Scientist: The target is a DUF3846 domain-containing protein from an Oscillospiraceae bacterium.

Target sequence: MSKIRVLIKQPGEKARWEEIENDYKTMQQIVGGYVERIRIFSDLAILCNEEGKLRDLPYNLNVLGVDFVGTVIFVGVGRREFKNCPADVPATFRSLEVEP

Starting nanobody, numbered sequentially along the chain: EVQLVESGGGLVQAGESLRLSCAASGSLSEIIRMGWYRQPPGKQREGVAAIRSDGRTEYAESVKGRFAISKANAKNTVYLQMNSLRPEDTAVYYCKVEDLVPDYWGQGTQVTVSS

The predicted pose of the binder on its target:
């Protein structure tokens, strides 16, 4: 399986770039449950825990009016697979602080 | 290319049963969930039942105990057994396949339940 570069953002923490396996199981492990896919742009999605609000996960961030709870993954979107998160995402969203 | 083939719809009387099937084929990456939505006349499309790749099932409250979803692993095929049908179950039923990135929708099959 190929790896992709993504931004991982946990509640109360700065986002960090990470390389992860490009498969559903890895994404499930990171978000802590079944994955919900929220398309932000044609080339960008945010992955989160599908049951996050039911589980009362802590508030994380708001992106373009959408509230996210729990750990999230910013990931690039291809036709049939995810790909590297666009490098300009940290600059696109001012409230998204990224670790050096 | 991905193709969904739905079958099993029709006209039945209240209390009877129907079995829907949906077979997915083509260039699929990693099927996460398969299931059915339905659109009653003049209403918005609503979820009915789904089965995840690990076998966990999900049901709308209105169909619990009456409908059962299952899958045939070797064929990427999902079945919906609909028992004790009621006139309010009348709708176009759409198969949905959630792949890793894209969602695929079937053309829909009409289920009509007369009283």
């Amino acid at each position: 399986m190929s790896k992709i570069r993504v931004l991982i953002k946990q509640p109360g923490e700065k986002a960090r770039w990470e390389e992860i396996e490009n498969d559903y199981k890895t994404m499930q492990q990171i978000v802590g449950g079944y994955v919900e896919r929220i398309r932000i742009f044609s080339d960008l999605a945010i992955l989160c825990n599908e049951e996050g609000k039911l589980r009362d996960l802590p508030y994380n961030l708001n992106v373009l009016g959408v509230d996210f709870v729990g750990t999230v993954i910013f990931v690039g979107v291809g036709r049939r697979e995810f790909k590297n998160c666009p490098a300009d995402v940290p600059a696109t969203f001012r409230s998204l602080e990224v670790e050096p | 290319e991905v193709q969904l083939v739905e079958s099993g719809g029709g006209l039945v009387q209240a209390g009877e049963s129907l079995r829907l099937s949906c077979a997915a084929s083509g260039s699929l990456s990693e099927i996460i969930r398969m299931g059915w939505y339905r659109q009653p006349p003049g209403k918005q499309r609503e979820g009915v039942a789904a089965i995840r790749s690990d076998g966990r099932t999900e049901y709308a409250e209105s169909v619990k105990g009456r409908f059962a979803i299952s899958k045939a692993n070797a064929k990427n095929t999902v079945y919906l057994q609909m028992n004790s049908l009621r006139p309010e179950d009348t709708a176009v039923y759409y198969c949905k396949v959630e792949d890793l990135v894209p969602d695929y929708w079937g053309q829909g099959t009409q289920v009509t339940v007369s009283s």

Colleague: All structures and binding outcomes here are predictions, with no measured affinities behind them.

Scientist: What happens with Ser29Glu, Glu30Gly and Pro102Ala together?

Colleague: This candidate is predicted to bind far worse. In the starting design, Ser29 and Glu30 in CDR1 respectively hydrogen-bond to the backbone of target Arg80 and rest against target Tyr24, while Pro102 in CDR3 lies against Arg80. The candidate has no reliable pose, and no single substitution can be blamed.

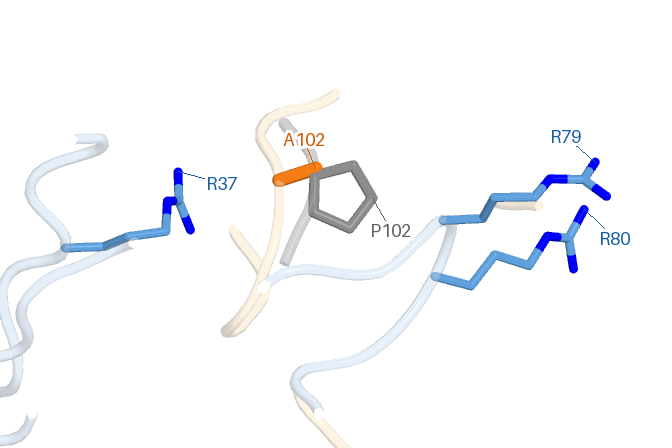
Pro102Ala near target Arg37, Arg79 and Arg80, with the old side chain gray, the new one orange and target residues blue. In every panel, a dashed line is a polar contact in that particular model; the text counts only contacts that most of the models share.

Scientist: And Leu28Met alone, in CDR1?

Colleague: The predicted effect is strongly negative, with no dependable docking arrangement. Leu28 only grazes target Arg80, so its contacts don't explain this. It may help shape the loop.

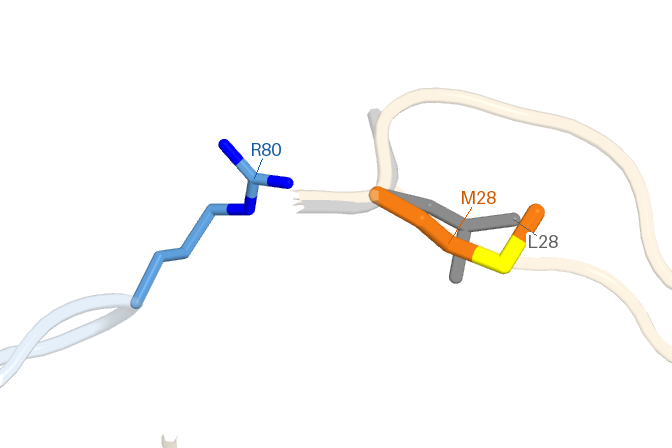
Leu28Met near target Arg80.

Scientist: How about Leu100Ile in CDR3?

Colleague: Predicted binding is essentially unchanged. Both side chains nestle against target Tyr24 and Phe82, and the backbone hydrogen bond to target Arg37 persists. This aromatic patch seems to accept either hydrophobic shape. The parent keeps leucine.

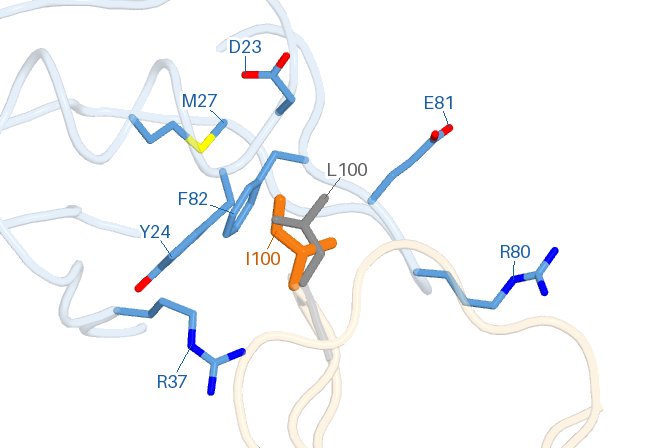
Leu100Ile among target Tyr24, Arg37, Phe82 and their neighbors.

Scientist: What about combining Ser29Tyr, Arg52Ile and Asp103Gln?

Colleague: That underperforms badly in silico. Ser29's hydrogen bond to target Arg80 is at stake, along with salt bridges from Arg52 in CDR2 to target Glu50 and from Asp103 in CDR3 to target Arg37. Arg52 also leans on target Tyr34. Removing those charges could be costly, but with no trustworthy pose the cause stays open.

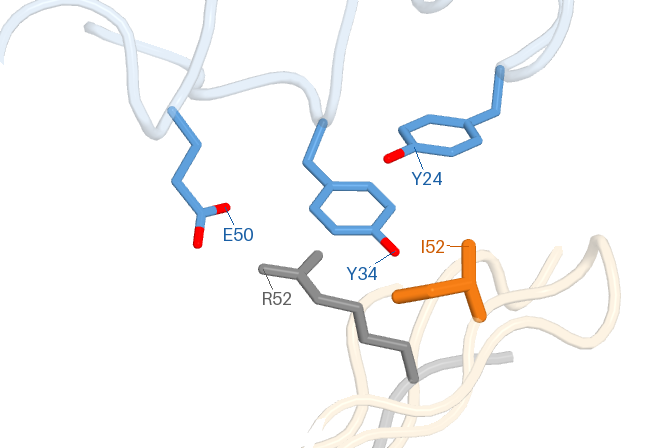
Arg52Ile near target Tyr24, Tyr34 and Glu50.

Scientist: What does Ile32Phe do in CDR1?

Colleague: It is predicted to bind much worse. Ile32 sits against target Tyr24, and with phenylalanine no convincing complex emerges. A broad, rigid ring may be too awkward for that space.

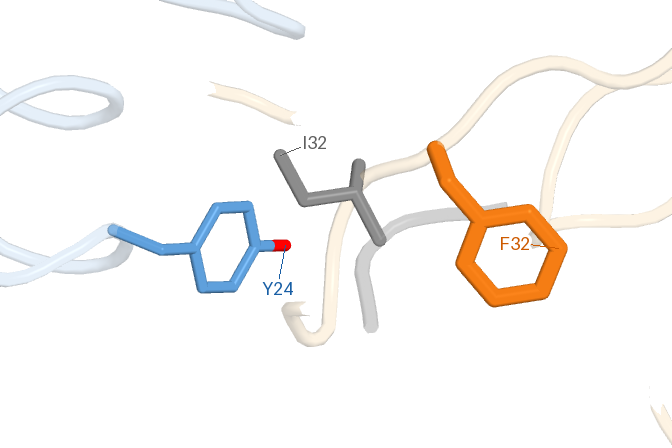
Ile32Phe beside target Tyr24.

Scientist: And Glu30Tyr with Ile32Val and Asp54Pro?

Colleague: The predicted effect is heavily negative. The parent's Glu30 and Ile32 both touch target Tyr24, and Asp54 in CDR2 hydrogen-bonds to target Tyr34. Proline cannot offer that side-chain bond and might distort the loop, but the pose is too uncertain to trace the damage. The starting design remains the parent.

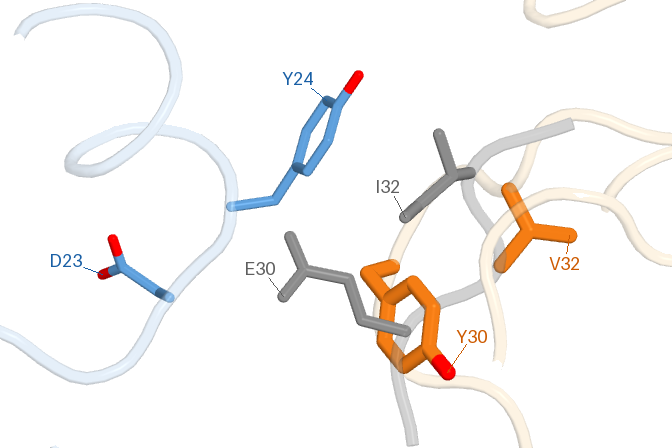
Glu30Tyr and Ile32Val near target Asp23 and Tyr24, with the candidate laid onto the parent's pose.

Scientist: Does Ser27Gln in CDR1 change anything?

Colleague: It performs about level with the parent in silico. Ser27 hydrogen-bonds through its backbone to target Arg80. Glutamine also hydrogen-bonds to that arginine and lies against it, but the added contact brings no clear benefit, so it isn't kept.

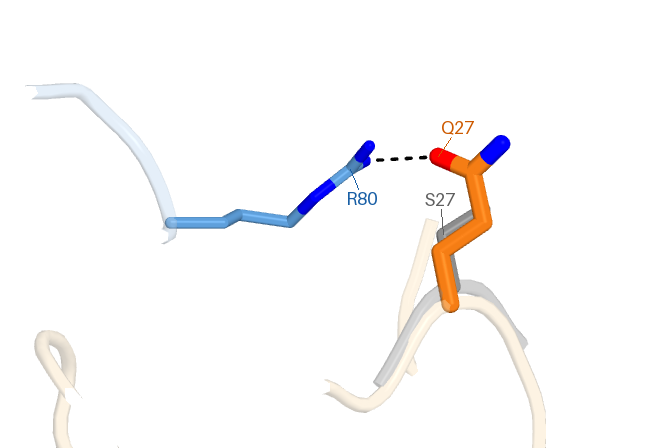
Ser27Gln beside target Arg80.

Scientist: How do Ser27Pro, Arg52His and Arg56Asn fare together?

Colleague: This candidate is predicted to bind better and becomes the parent. Pro27 retains the backbone hydrogen bond to target Arg80, presumably through its carbonyl, and adds close packing there. In CDR2, His52 stays against target Tyr34, while Asn56 hydrogen-bonds to that tyrosine where Arg56 rested on it. The arginines' salt bridges to target Glu50 and Glu51 disappear.

Shorter polar side chains may suit Tyr34, or proline may steady CDR1. The credit can't be divided, but those salt bridges are evidently dispensable in this combination.

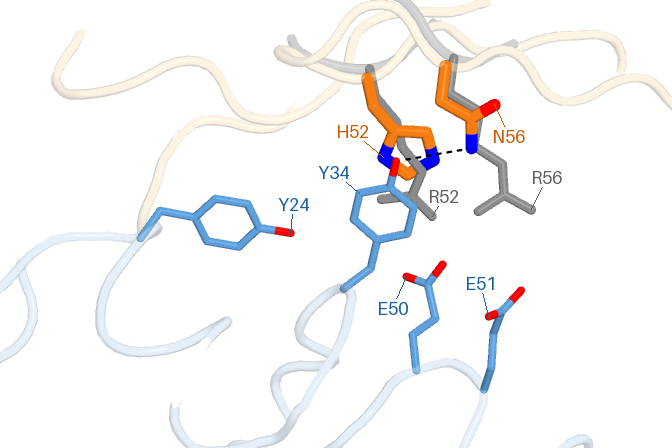
Arg52His and Arg56Asn near target Tyr24, Tyr34, Glu50 and Glu51.

Scientist: What does Pro102Ile do to that parent?

Colleague: The predicted effect is positive, and it is carried forward. Here Pro102 only brushes target Arg37, Arg79 and Arg80, and isoleucine just skims Arg37 and Arg79. The binder's Glu98 even loses its salt bridge to Arg37. The contacts don't account for the gain; perhaps replacing proline lets CDR3 settle more comfortably.

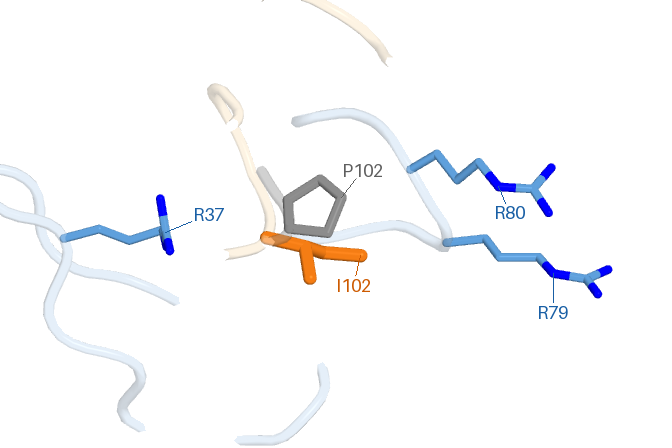
Pro102Ile near target Arg37, Arg79 and Arg80.

Scientist: And Ile32Met?

Colleague: It outperforms the parent in silico and is kept too. Methionine rests against target Tyr24 as isoleucine did, and the binder's nearby Glu30 gains contact with target Asp23. A flexible, unbranched chain may fit this helical surface more easily than branched isoleucine or valine, or a rigid phenylalanine, although valine appears only alongside other substitutions.

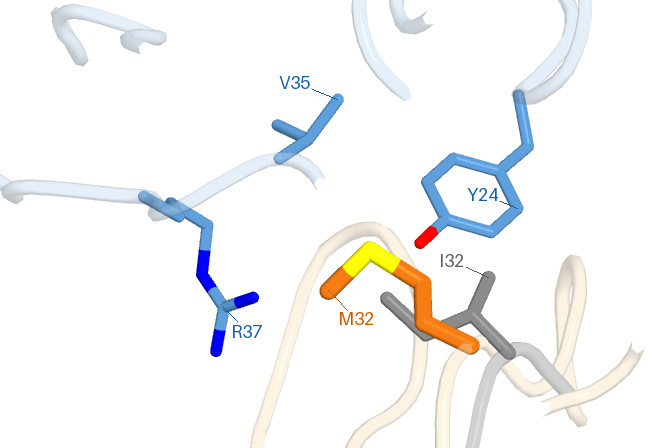
Ile32Met near target Tyr24, Val35 and Arg37.

Scientist: What about reversing a CDR3 charge with Glu98Lys?

Colleague: It is predicted to bind worse, so glutamate stays. Glu98 sits close to the like-charged target Glu50. Lysine replaces that repulsion with salt bridges to target Glu36 and Glu50 and a hydrogen bond to the backbone of target Val35. Those attractive contacts don't explain the decline. The cost of stripping water from the charges might outweigh them.

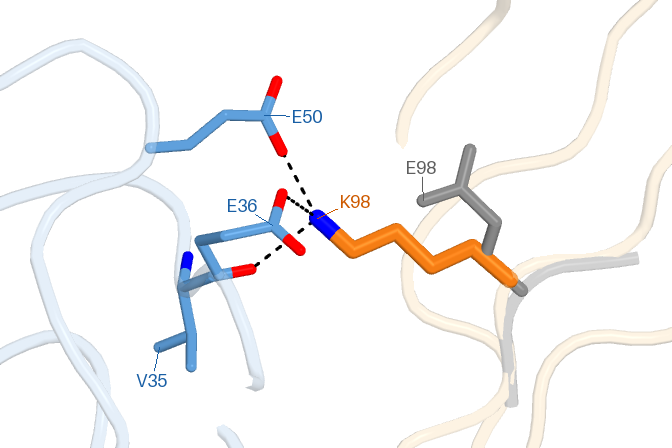
Glu98Lys near target Val35, Glu36 and Glu50.

Scientist: Suppose CDR1 takes Pro27Gln, Glu30Met and Arg33Asn.

Colleague: The predicted effect is sharply negative, and no credible pose results. In the parent, Pro27 lies against target Arg80, Arg33 forms a salt bridge with target Glu50, and Glu30 touches target Asp23 and Tyr24 while hydrogen-bonding to Tyr24's backbone. Glutamine at 27 is tolerated in the starting design, which casts suspicion on the other substitutions without proving it.

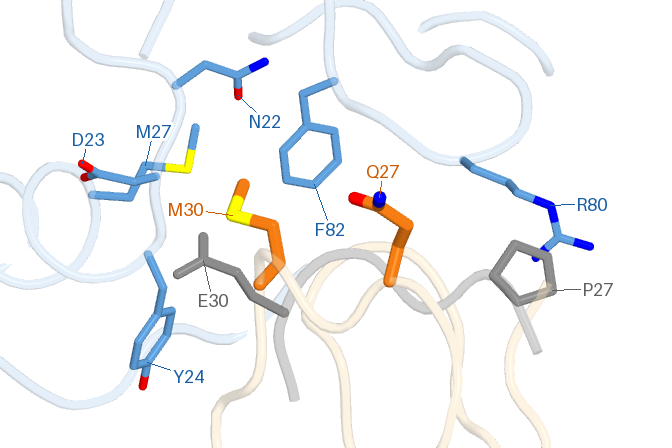
Glu30Met and Pro27Gln near target Asp23, Tyr24, Arg80 and their neighbors.

Scientist: And Glu30Thr, Arg33Gln and Asp99Glu?

Colleague: That candidate underperforms in silico and is dropped. Thr30 still touches target Tyr24 but loses the bond to its backbone and the contact with target Asp23. Gln33 reduces the salt bridge with target Glu50 to a hydrogen bond. In CDR3, Glu99 keeps its backbone hydrogen bond to target Arg37 and adds a salt bridge to target Arg80, while the binder's Pro27 trades packing on Arg80 for a backbone hydrogen bond. The CDR1 losses plausibly outweigh the gains.

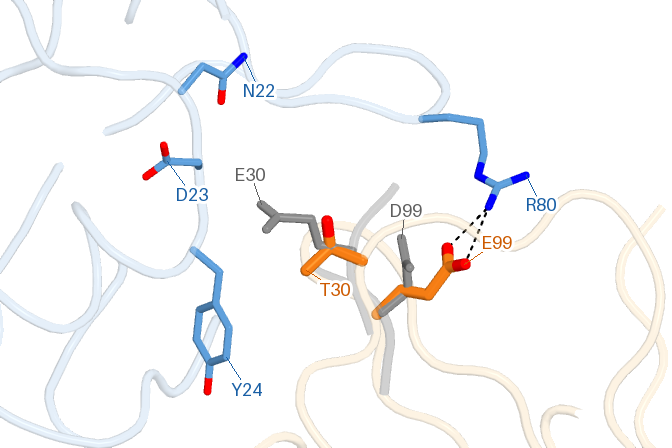
Glu30Thr and Asp99Glu near target Asn22, Asp23, Tyr24 and Arg80.

Scientist: What does the bulkier Ile102Trp do?

Colleague: The predicted effect is neutral. Where isoleucine makes only glancing contact, tryptophan lies against target Arg39 and hydrogen-bonds to the backbone of target Arg79. The binder's Met32 also reaches target Arg37, and its Leu100 reaches target Asp23. There seems to be room for bulk, but no reward for it, so the parent keeps isoleucine.

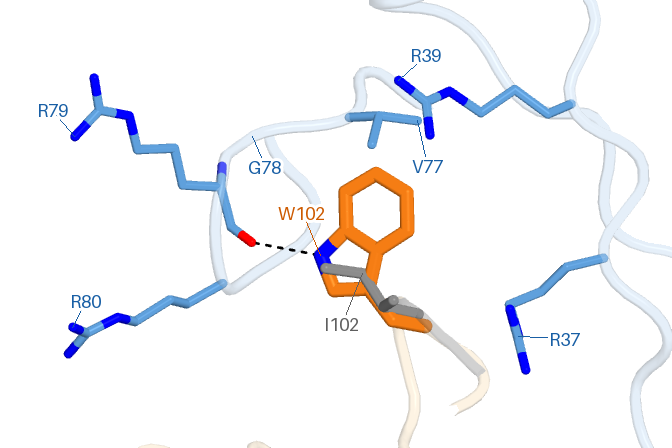
Ile102Trp near target Arg37, Arg39, Arg79 and their neighbors.

Scientist: And Glu30Ile by itself?

Colleague: It is predicted to bind far worse. Isoleucine stays against target Tyr24 but gives up the hydrogen bond to its backbone and the contact with target Asp23. A carboxylate is well suited to accepting a bond from an exposed backbone amide near the start of a helix, which a hydrocarbon cannot do. That reading fits the poorer predictions for every candidate replacing Glu30, though only this one isolates the position.

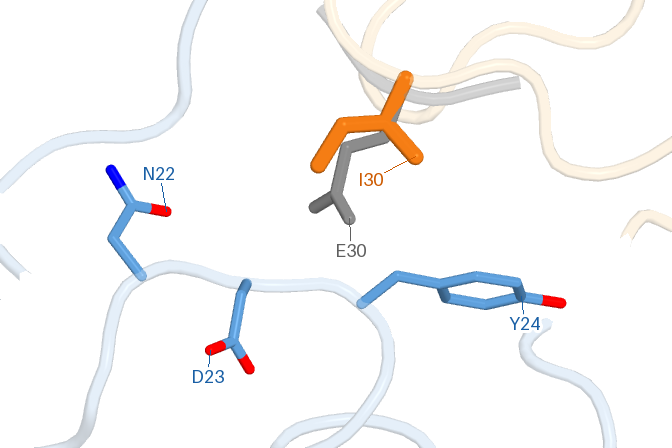
Glu30Ile near target Asn22, Asp23 and Tyr24.

Scientist: How does His52Tyr fare?

Colleague: It underperforms by a wide margin in silico. Both rings rest against target Tyr34, so the contacts offer no clear explanation. Tyrosine may fit less well than compact histidine or flexible arginine, since length alone would not account for it.

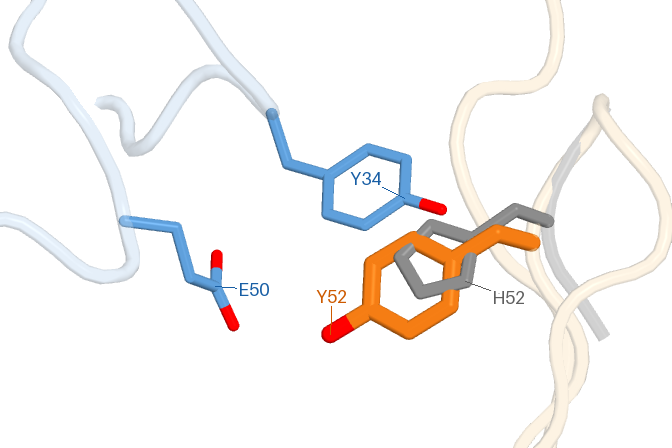
His52Tyr near target Tyr34 and Glu50.

Scientist: Which design comes out on top?

Colleague: The one carrying Ser27Pro, Ile32Met, Arg52His, Arg56Asn and Pro102Ile. It is predicted to bind far better than the starting nanobody, and its interface is modelled with confidence.

Its sequence is: EVQLVESGGGLVQAGESLRLSCAASGPLSEIMRMGWYRQPPGKQREGVAAIHSDGNTEYAESVKGRFAISKANAKNTVYLQMNSLRPEDTAVYYCKVEDLVIDYWGQGTQVTVSS

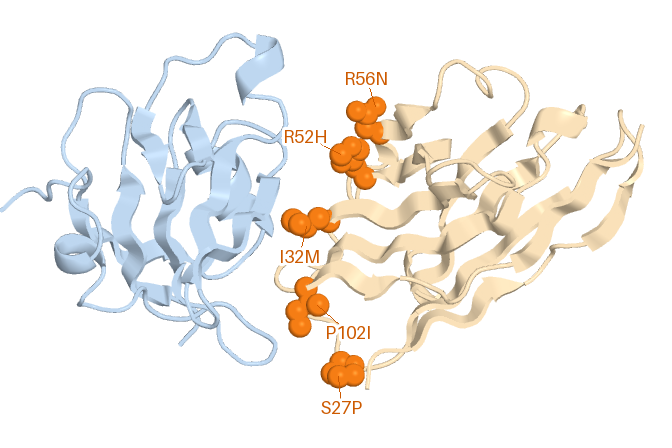
The whole final complex, with the target pale blue, the binder pale orange and side chains that differ from the start as orange spheres.

Scientist: So what does this target want from a binder?

Colleague: The predictions favor a CDR3 that holds target Arg37 through the backbone of residues 99 to 101 and a salt bridge from Asp103. Position 100 suits leucine or isoleucine against target Tyr24 and Phe82, with Val101 covering target Arg80, Glu81 and Phe82. At 102, isoleucine does better than proline, and tryptophan adds nothing further.

In CDR1, they favor glutamate at 30 for the backbone of target Tyr24 and flexible methionine at 32 against that residue. Arg33 pairs with target Glu50, though its contribution is never isolated. In CDR2, polar His52, Asp54 and Asn56 surround target Tyr34, with His52 and Asn56 supported only as a set with Pro27, which rests on target Arg80.

They argue against methionine at 28, replacing Glu30, phenylalanine at 32, tyrosine at 52 and lysine at 98. Extra contacts or salt bridges alone are no guarantee of better predicted binding.